The target is a UPF0033 domain-containing protein from Catenovulum.

Target sequence: MEIDQFIDAVGLACPMPILKFKQNTKTLATGSIVKVTTSDPDSVNDFNAYSKHKGYRIIDRSVGSNLFEFIIQI

Starting nanobody, numbered sequentially along the chain: EVQLLESGGGLVQAGDSLRLSCAASGRTFDILVMGWFRQAPGKEREFVAAIIVATGSTYYADSVKGRFTISRDNAKNTVYLQMNSLKPEDTAIYYCAAILADGDRDGDLEAQFDYWGQGTQVTVSS

Structure prediction before any mutation:
Amino acid sequence: MEIDQFIDAVGLACPMPILKFKQNTKTLATGSIVKVTTSDPDSVNDFNAYSKHKGYRIIDRSVGSNLFEFIIQI
Amino acid sequence: EVQLLESGGGLVQAGDSLRLSCAASGRTFDILVMGWFRQAPGKEREFVAAIIVATGSTYYADSVKGRFTISRDNAKNTVYLQMNSLKPEDTAIYYCAAILADGDRDGDLEAQFDYWGQGTQVTVSS
Repeated sequence: MEIDQFIDAVGLACPMPILKFKQNTKTLATGSIVKVTTSDPDSVNDFNAYSKHKGYRIIDRSVGSNLFEFIIQI
Repeated sequence: EVQLLESGGGLVQAGDSLRLSCAASGRTFDILVMGWFRQAPGKEREFVAAIIVATGSTYYADSVKGRFTISRDNAKNTVYLQMNSLKPEDTAIYYCAAILADGDRDGDLEAQFDYWGQGTQVTVSS
């Protein structure tokens, strides 16, 4: 799967990861694949809720010790 | 569009508590973040607290952490700021603000807020 944009939000506390995602994806075409990396565990629920609200699809999610990755189709 | 109305400000003594309310109306279903900012006389407006409406995740400025609590009542579209152990340096106009999920603003955190209330004065005397 080809990633159209990578977003590094490691070191950012809630709500900044979701806001960085929002800013960096506002000009991307529908269907684009975005990979986001975060370190705040609250980001998992935030990305789930935001994606549901926007109708985005979370294709993959990886949860590690203080490292979280999301692959989201917008 | 969204309208925000703050209430609960007033004059209190150092060490007192005060609870601010912010009622949201209009197209509230699109609100992603609600937050509080404050502006003291002669200073720039500064971030105080924020909450992600859907999840309840919260974030605080270091200067208020442990003393202030942001919370929400989604049934009433209302956000609260509980301010405990108030100090004279907390004196400011407190603004409620909101970021929309579909909003188009860029920049630092403050710049991303789409809607702002008119503010409510909090004065803490020593």

All structures and outcomes here come from a prediction model rather than measurement, and real binding may differ.

## Step 1: L100V+G103Y

Q: What is the impact of L100V+G103Y on binding strength?

A: Predicted binding drops sharply. In the binder's CDR3, L100 only grazes the target's K22, while G103 hydrogen-bonds to that lysine through its backbone. With both swaps, the model cannot place the binder reliably. Glycine allows bends that tyrosine resists, so the loop may lose its shape, though either swap could be responsible.

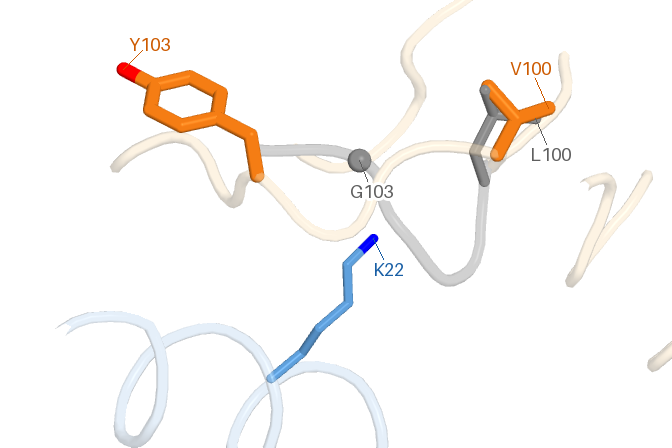
L100V+G103Y near the target's K22, with old side chains in gray, new ones in orange and target residues in blue. Each close-up shows one of several predicted models, with close polar atoms joined by dashes; only those that persist from model to model count as bonds in the text.

## Step 2: R105K

Q: Does R105K raise binding?

A: It doesn't; predicted binding is about flat. R105 in CDR3 brushes the target's K22 and Q23, and its replacement makes a backbone hydrogen bond to Q23. Lysine keeps the positive charge at a marginal contact, which may be why little changes. The starting nanobody remains the best design so far.

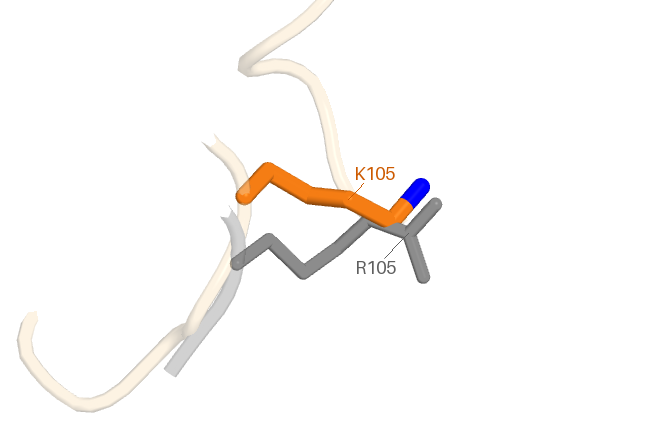
R105K, with no target residue close enough to be drawn.

## Step 3: L100V+A101V+D102Q

Q: If the best design so far acquires L100V+A101V+D102Q, which way does binding move?

A: Far downward, the model predicts. Beside the lightly engaged L100, the binder's A101 rests against the target's Y50 and H53, with a backbone hydrogen bond to Y50. Its neighbor D102 forms a salt bridge with the target's K54. The variant has no dependable docking position. Glutamine removes the bridge's negative charge and valine may crowd the alanine's spot, but these effects cannot be separated.

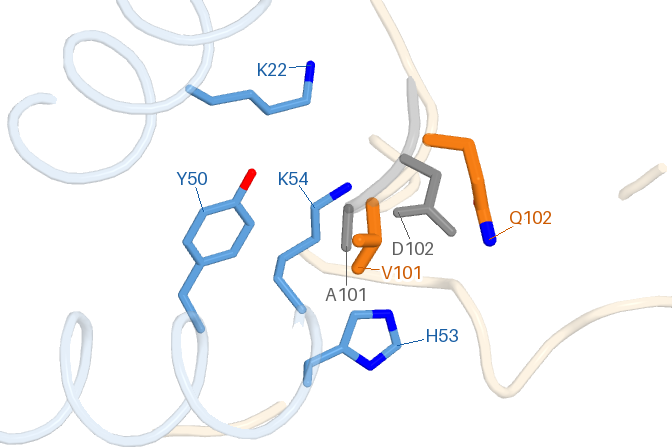
A101V+D102Q laid onto the earlier design's pose, with the target's K22, Y50, H53 and K54.

## Step 4: G107R

Q: Is binding enhanced in the G107R variant?

A: No, it is predicted to be greatly diminished. G107 in CDR3 makes only glancing contact with the target's Q23, yet arginine here leaves the binding mode uncertain. The glycine may matter because it takes up so little room, or because it lets the loop turn.

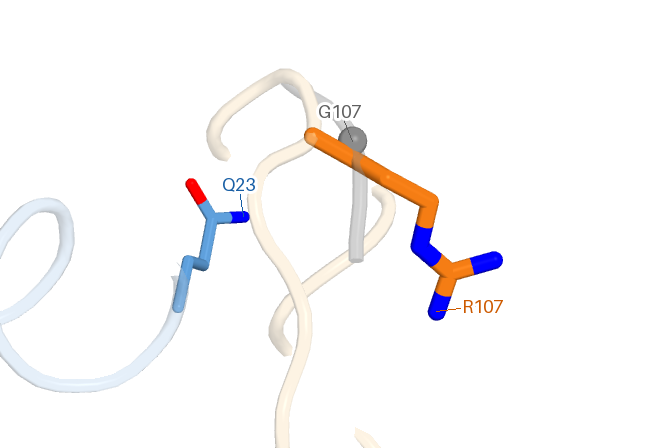
G107R laid onto the earlier design's pose, beside the target's Q23.

## Step 5: A54I+G103W+L109R

Q: How does A54I+G103W+L109R affect binding strength?

A: Computed binding falls steeply. A54 in CDR2 skims the target's A49, while in CDR3, G103 bonds to the target's K22 and L109 leans on its M16. After the swaps, no convincing complex emerges. All three add bulk, and arginine brings a charge to a greasy contact, so there are several possible culprits.

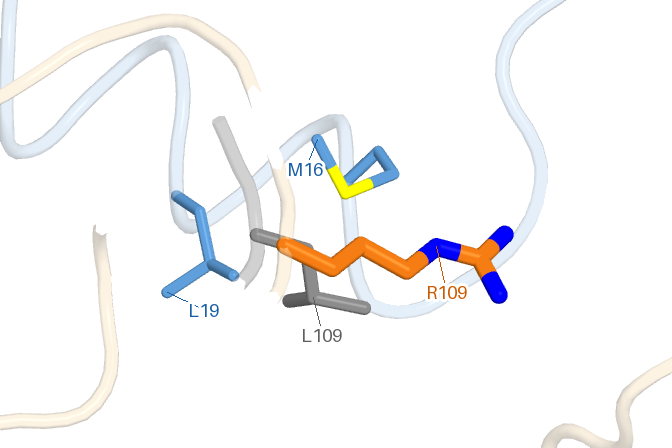
L109R laid onto the earlier design's pose, with the target's M16 and L19.

## Step 6: G107H

Q: Does G107H strengthen binding?

A: It doesn't; it lowers predicted binding a great deal. The binder's light touch on the target's Q23 again gives way to an unresolved pose. Histidine is shorter than arginine and mostly neutral, so the trouble probably lies in giving up glycine more than in adding charge.

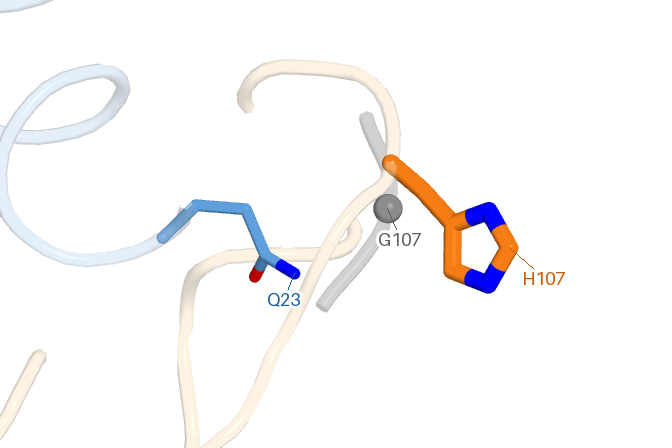
G107H beside the target's Q23.

## Step 7: V33R

Q: Suppose the best design so far gains V33R. Where does binding go?

A: A long way down, most likely. V33 in CDR1 sits at the edge of contact with the target's P15 and L19. With arginine there, the model finds no pose it trusts. A long, charged side chain is plausibly a poor fit for this nonpolar patch.

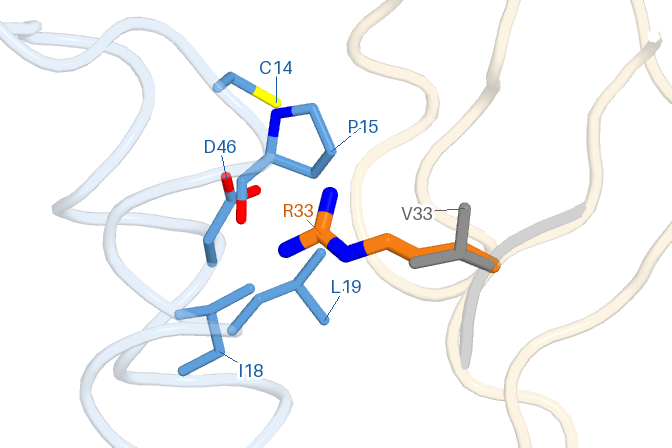
V33R laid onto the earlier design's pose, with the target's C14, P15, I18, L19 and D46.

## Step 8: F29G+R105K+G107A

Q: Is binding enhanced by F29G+R105K+G107A?

A: No, the prediction is that it weakens. All three start with faint contacts: F29 in CDR1 with the target's H53, R105 with its K22 and Q23, and G107 with its Q23. The variant's placement is unreliable. R105K was neutral alone, which points toward the lost aromatic ring, the lost glycine, or both.

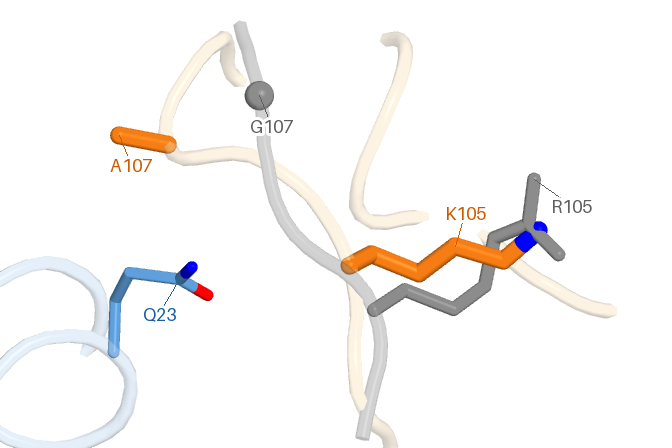
R105K+G107A near the target's Q23.

## Step 9: V33A

Q: What does V33A do to binding strength?

A: Predicted binding decreases. Alanine loses valine's slight reach to the target's P15 and L19, and contacts shift elsewhere. The binder's D30 and A101 lose their hydrogen bonds to the target's H53 and Y50, and T55 slides from the target's N45 to A49. A new salt bridge from the binder's D104 to the target's K26 does not make up for it. With arginine also disfavored, valine seems about the right size to brace this region.

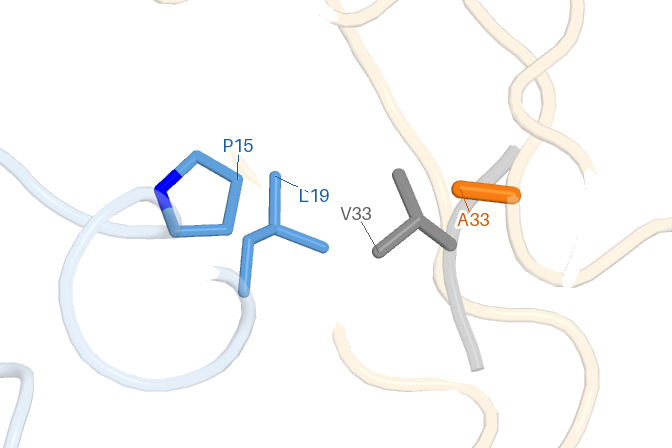
V33A with the target's P15 and L19.

## Step 10: I99Y+A101F+G107N

Q: Does I99Y+A101F+G107N raise binding?

A: It doesn't; modelled binding is much lower. These CDR3 swaps replace I99 against the target's L19, A101 against its Y50 and H53, and G107 near its Q23. The model no longer settles on a complex. The new rings may overfill the interface, although replacing G107 could be enough by itself.

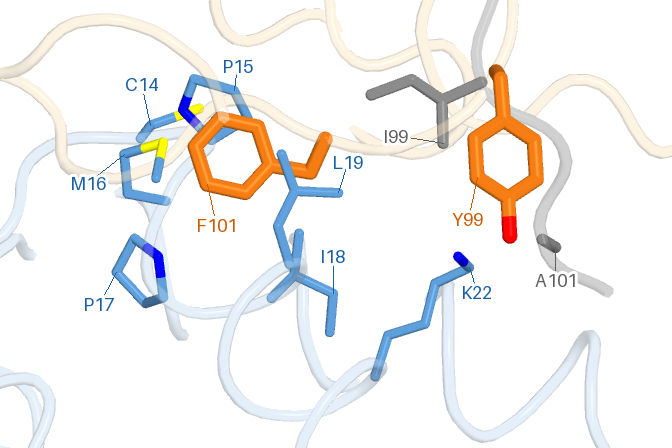
I99Y+A101F laid onto the earlier design's pose, with the target's C14, P15, M16, P17, I18, L19 and K22.

## Step 11: L32D

Q: If the best design so far takes on L32D, which direction does binding move?

A: Sharply downward, by prediction. L32 in CDR1 lies against the target's Y50, and with aspartate the binder has no well-defined seat. Aspartate offers the aromatic ring little nonpolar surface, and burying its charge is likely to be costly.

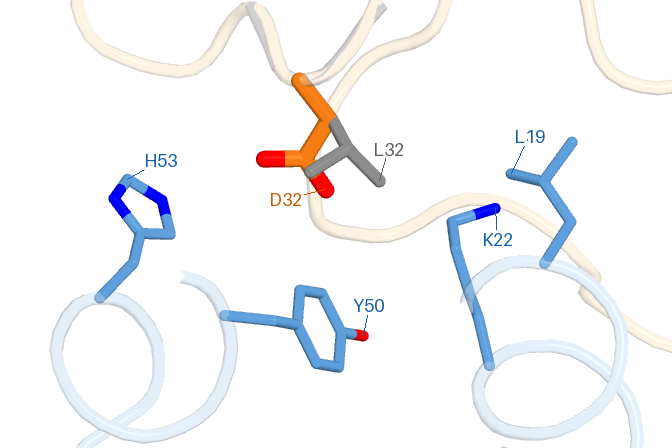
L32D laid onto the earlier design's pose, with the target's L19, K22, Y50 and H53.

## Step 12: F29Y+Y59I+L109F

Q: Is binding enhanced in the F29Y+Y59I+L109F variant?

A: Yes, it is predicted to be enhanced. Y29 presses against the target's H53, which F29 only brushed. In CDR3, F109 spreads over the target's P15, M16 and L19, where leucine reached just M16. In CDR2, I59 keeps the target's P15 but gives up tyrosine's contacts with A13 and C14. The binder's L32 also picks up the target's I18, while A101 loses its hydrogen bond to the target's Y50.

Closer packing may explain the gain, but no single swap can claim it. This becomes the best design so far.

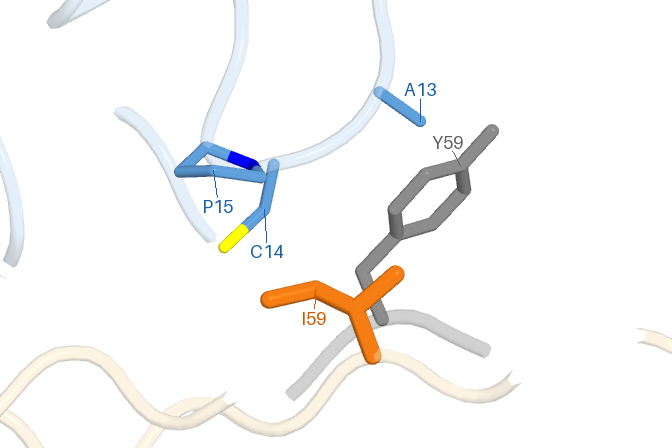
Y59I with the target's A13, C14 and P15.

## Step 13: A54P+S57D+G107K

Q: What is the impact of A54P+S57D+G107K on binding strength?

A: Expected binding decreases greatly. The binder's A54 and G107 lightly touch the target's A49 and Q23, and S57 in CDR2 hydrogen-bonds to the target's D46. The variant cannot be docked with any certainty. Aspartate would face a like charge, proline restricts the backbone, and G107 is lost again, so any of them could contribute.

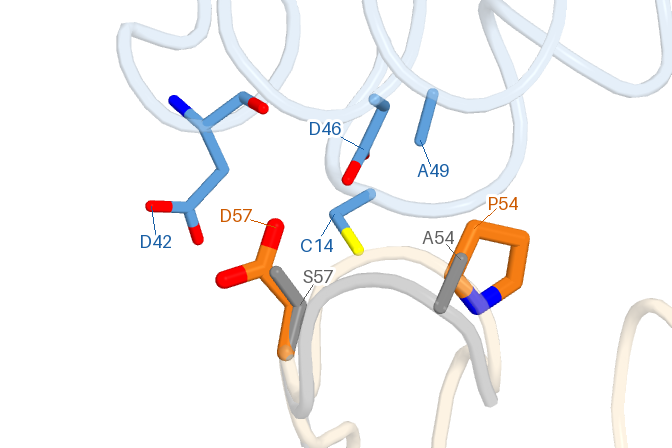
A54P+S57D laid onto the earlier design's pose, with the target's C14, D42, D46 and A49.

## Step 14: Y29S+D108P

Q: Does Y29S+D108P improve binding?

A: It doesn't; it lowers predicted binding. S29 trades the tyrosine's packing against the target's H53 for a backbone hydrogen bond. Position 108 in CDR3 has no lasting target contact as either residue. The binder's A101 regains its bond to the target's Y50, but L32 lets go of the target's I18. The missing ring may be the cost, or proline may distort the loop.

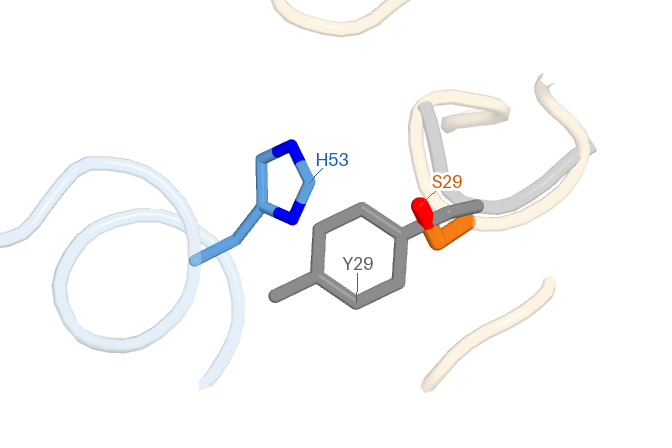
Y29S beside the target's H53.

## Step 15: L100N

Q: Give the best design so far L100N. Which way does binding go?

A: Downward, most likely. Leucine and asparagine both just skim the target's K22, so the contacts don't explain the loss. Perhaps the nonpolar leucine supports CDR3 from within the binder.

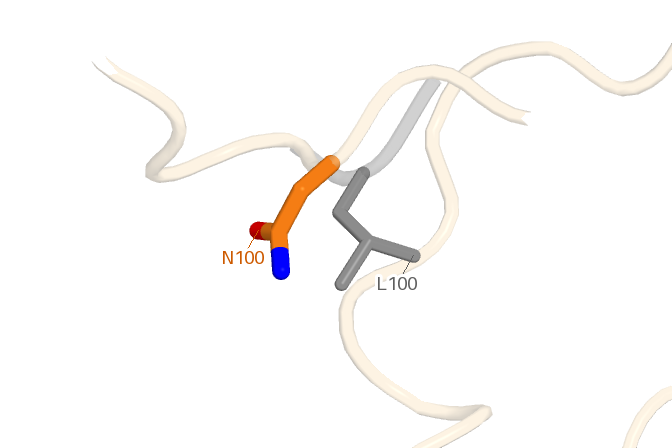
L100N, with no target residue near enough to be drawn.

## Step 16: I59Y

Q: Is binding enhanced by I59Y?

A: Yes, the model predicts stronger binding. The restored tyrosine covers the target's C14 as well as P15, and the binder's S57 gains contact with the target's D42. A broad ring seems to suit this target loop better than isoleucine does, suggesting that step 12 succeeded despite Y59I. The best design so far is now the starting sequence with F29Y+L109F.

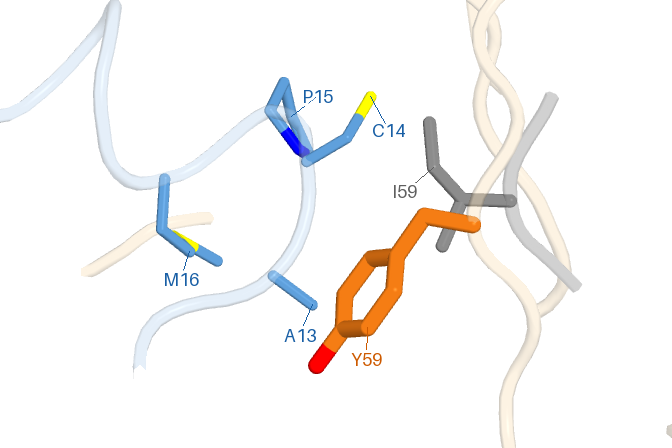
I59Y with the target's A13, C14, P15 and M16.

## Step 17: Y29N+S57N+L100Y

Q: How does Y29N+S57N+L100Y change binding strength?

A: Predicted binding drops by a wide margin. Before and after, the binder's positions 29 and 100 only graze the target's H53 and K22. N57 keeps serine's hydrogen bond to the target's D46 but loses its fit against C14 and D42. The binder's I52 comes away from the target's C14 and D46, and L32 from its I18.

New hydrogen bonds, from the binder's Y59 and A101 to the target's D46 and Y50, do not compensate. Looser packing may be the cause, though no swap is isolated.

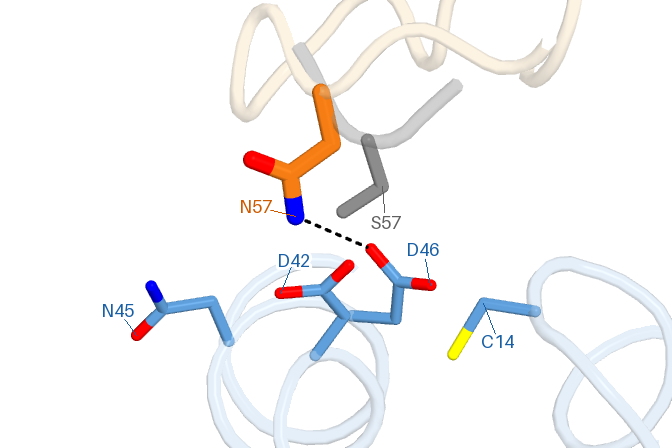
S57N with the target's C14, D42, N45 and D46.

## Step 18: T58S+F109L

Q: Does T58S+F109L raise binding?

A: It does, according to the prediction. In CDR2, S58 brushes the target's C14 just as threonine did. Restoring L109 narrows that residue's contact from the target's P15, M16 and L19 to M16 alone. The contacts don't account for the gain, and the swaps are not tested separately, but a wider footprint is evidently not always favored. Both are kept.

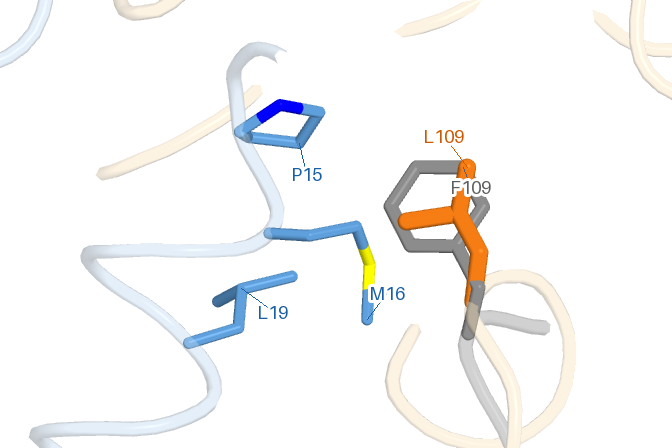
F109L with the target's P15, M16 and L19.

## What this target wants

The best design overall comes from step 18: EVQLLESGGGLVQAGDSLRLSCAASGRTYDILVMGWFRQAPGKEREFVAAIIVATGSSYYADSVKGRFTISRDNAKNTVYLQMNSLKPEDTAIYYCAAILADGDRDGDLEAQFDYWGQGTQVTVSS

It differs from the start only by F29Y+T58S, yet it is predicted to bind far better, with a confidently modelled interface.

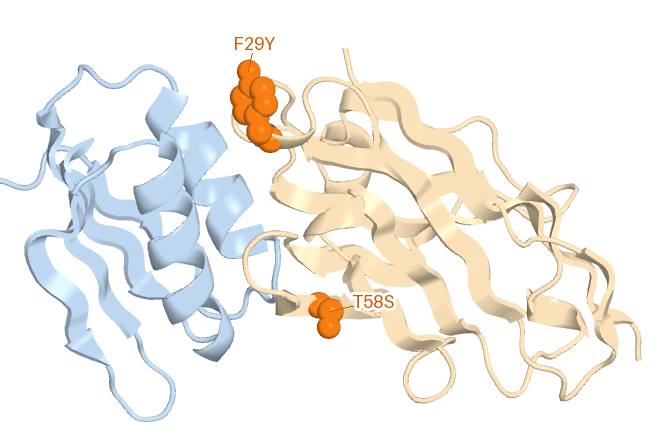
The final complex, with the target in pale blue, the binder in pale orange and side chains that differ from the start as orange spheres.

The predictions favor nonpolar side chains over the target's greasy helical surface: the binder's L32 on I18 and Y50, I99 on L19, and L109 on M16. Along the target's A13 to P15 loop they favor the binder's Y59, supported by I52.

The polar contacts pair small side chains with the target's D46, through hydrogen bonds from the binder's T55 and S57. Acidic binder residues meet the target's histidine and lysines: D30 with H53, D102 with K54, and D106 with K26. The CDR3 backbone adds bonds from G103 and D104 to the target's K22 and K26.

Lightly engaged binder positions matter too. The predictions favor keeping V33, L100 and G107, and the best design carries Y29 and S58, though neither is tested alone. They argue most directly against a charge at 32 or 33, a smaller residue at 33, asparagine at 100 and a large side chain at 107. Extra bulk at 101 or 103 and an acid at 57 also look unfavorable, but that evidence comes only from combined swaps.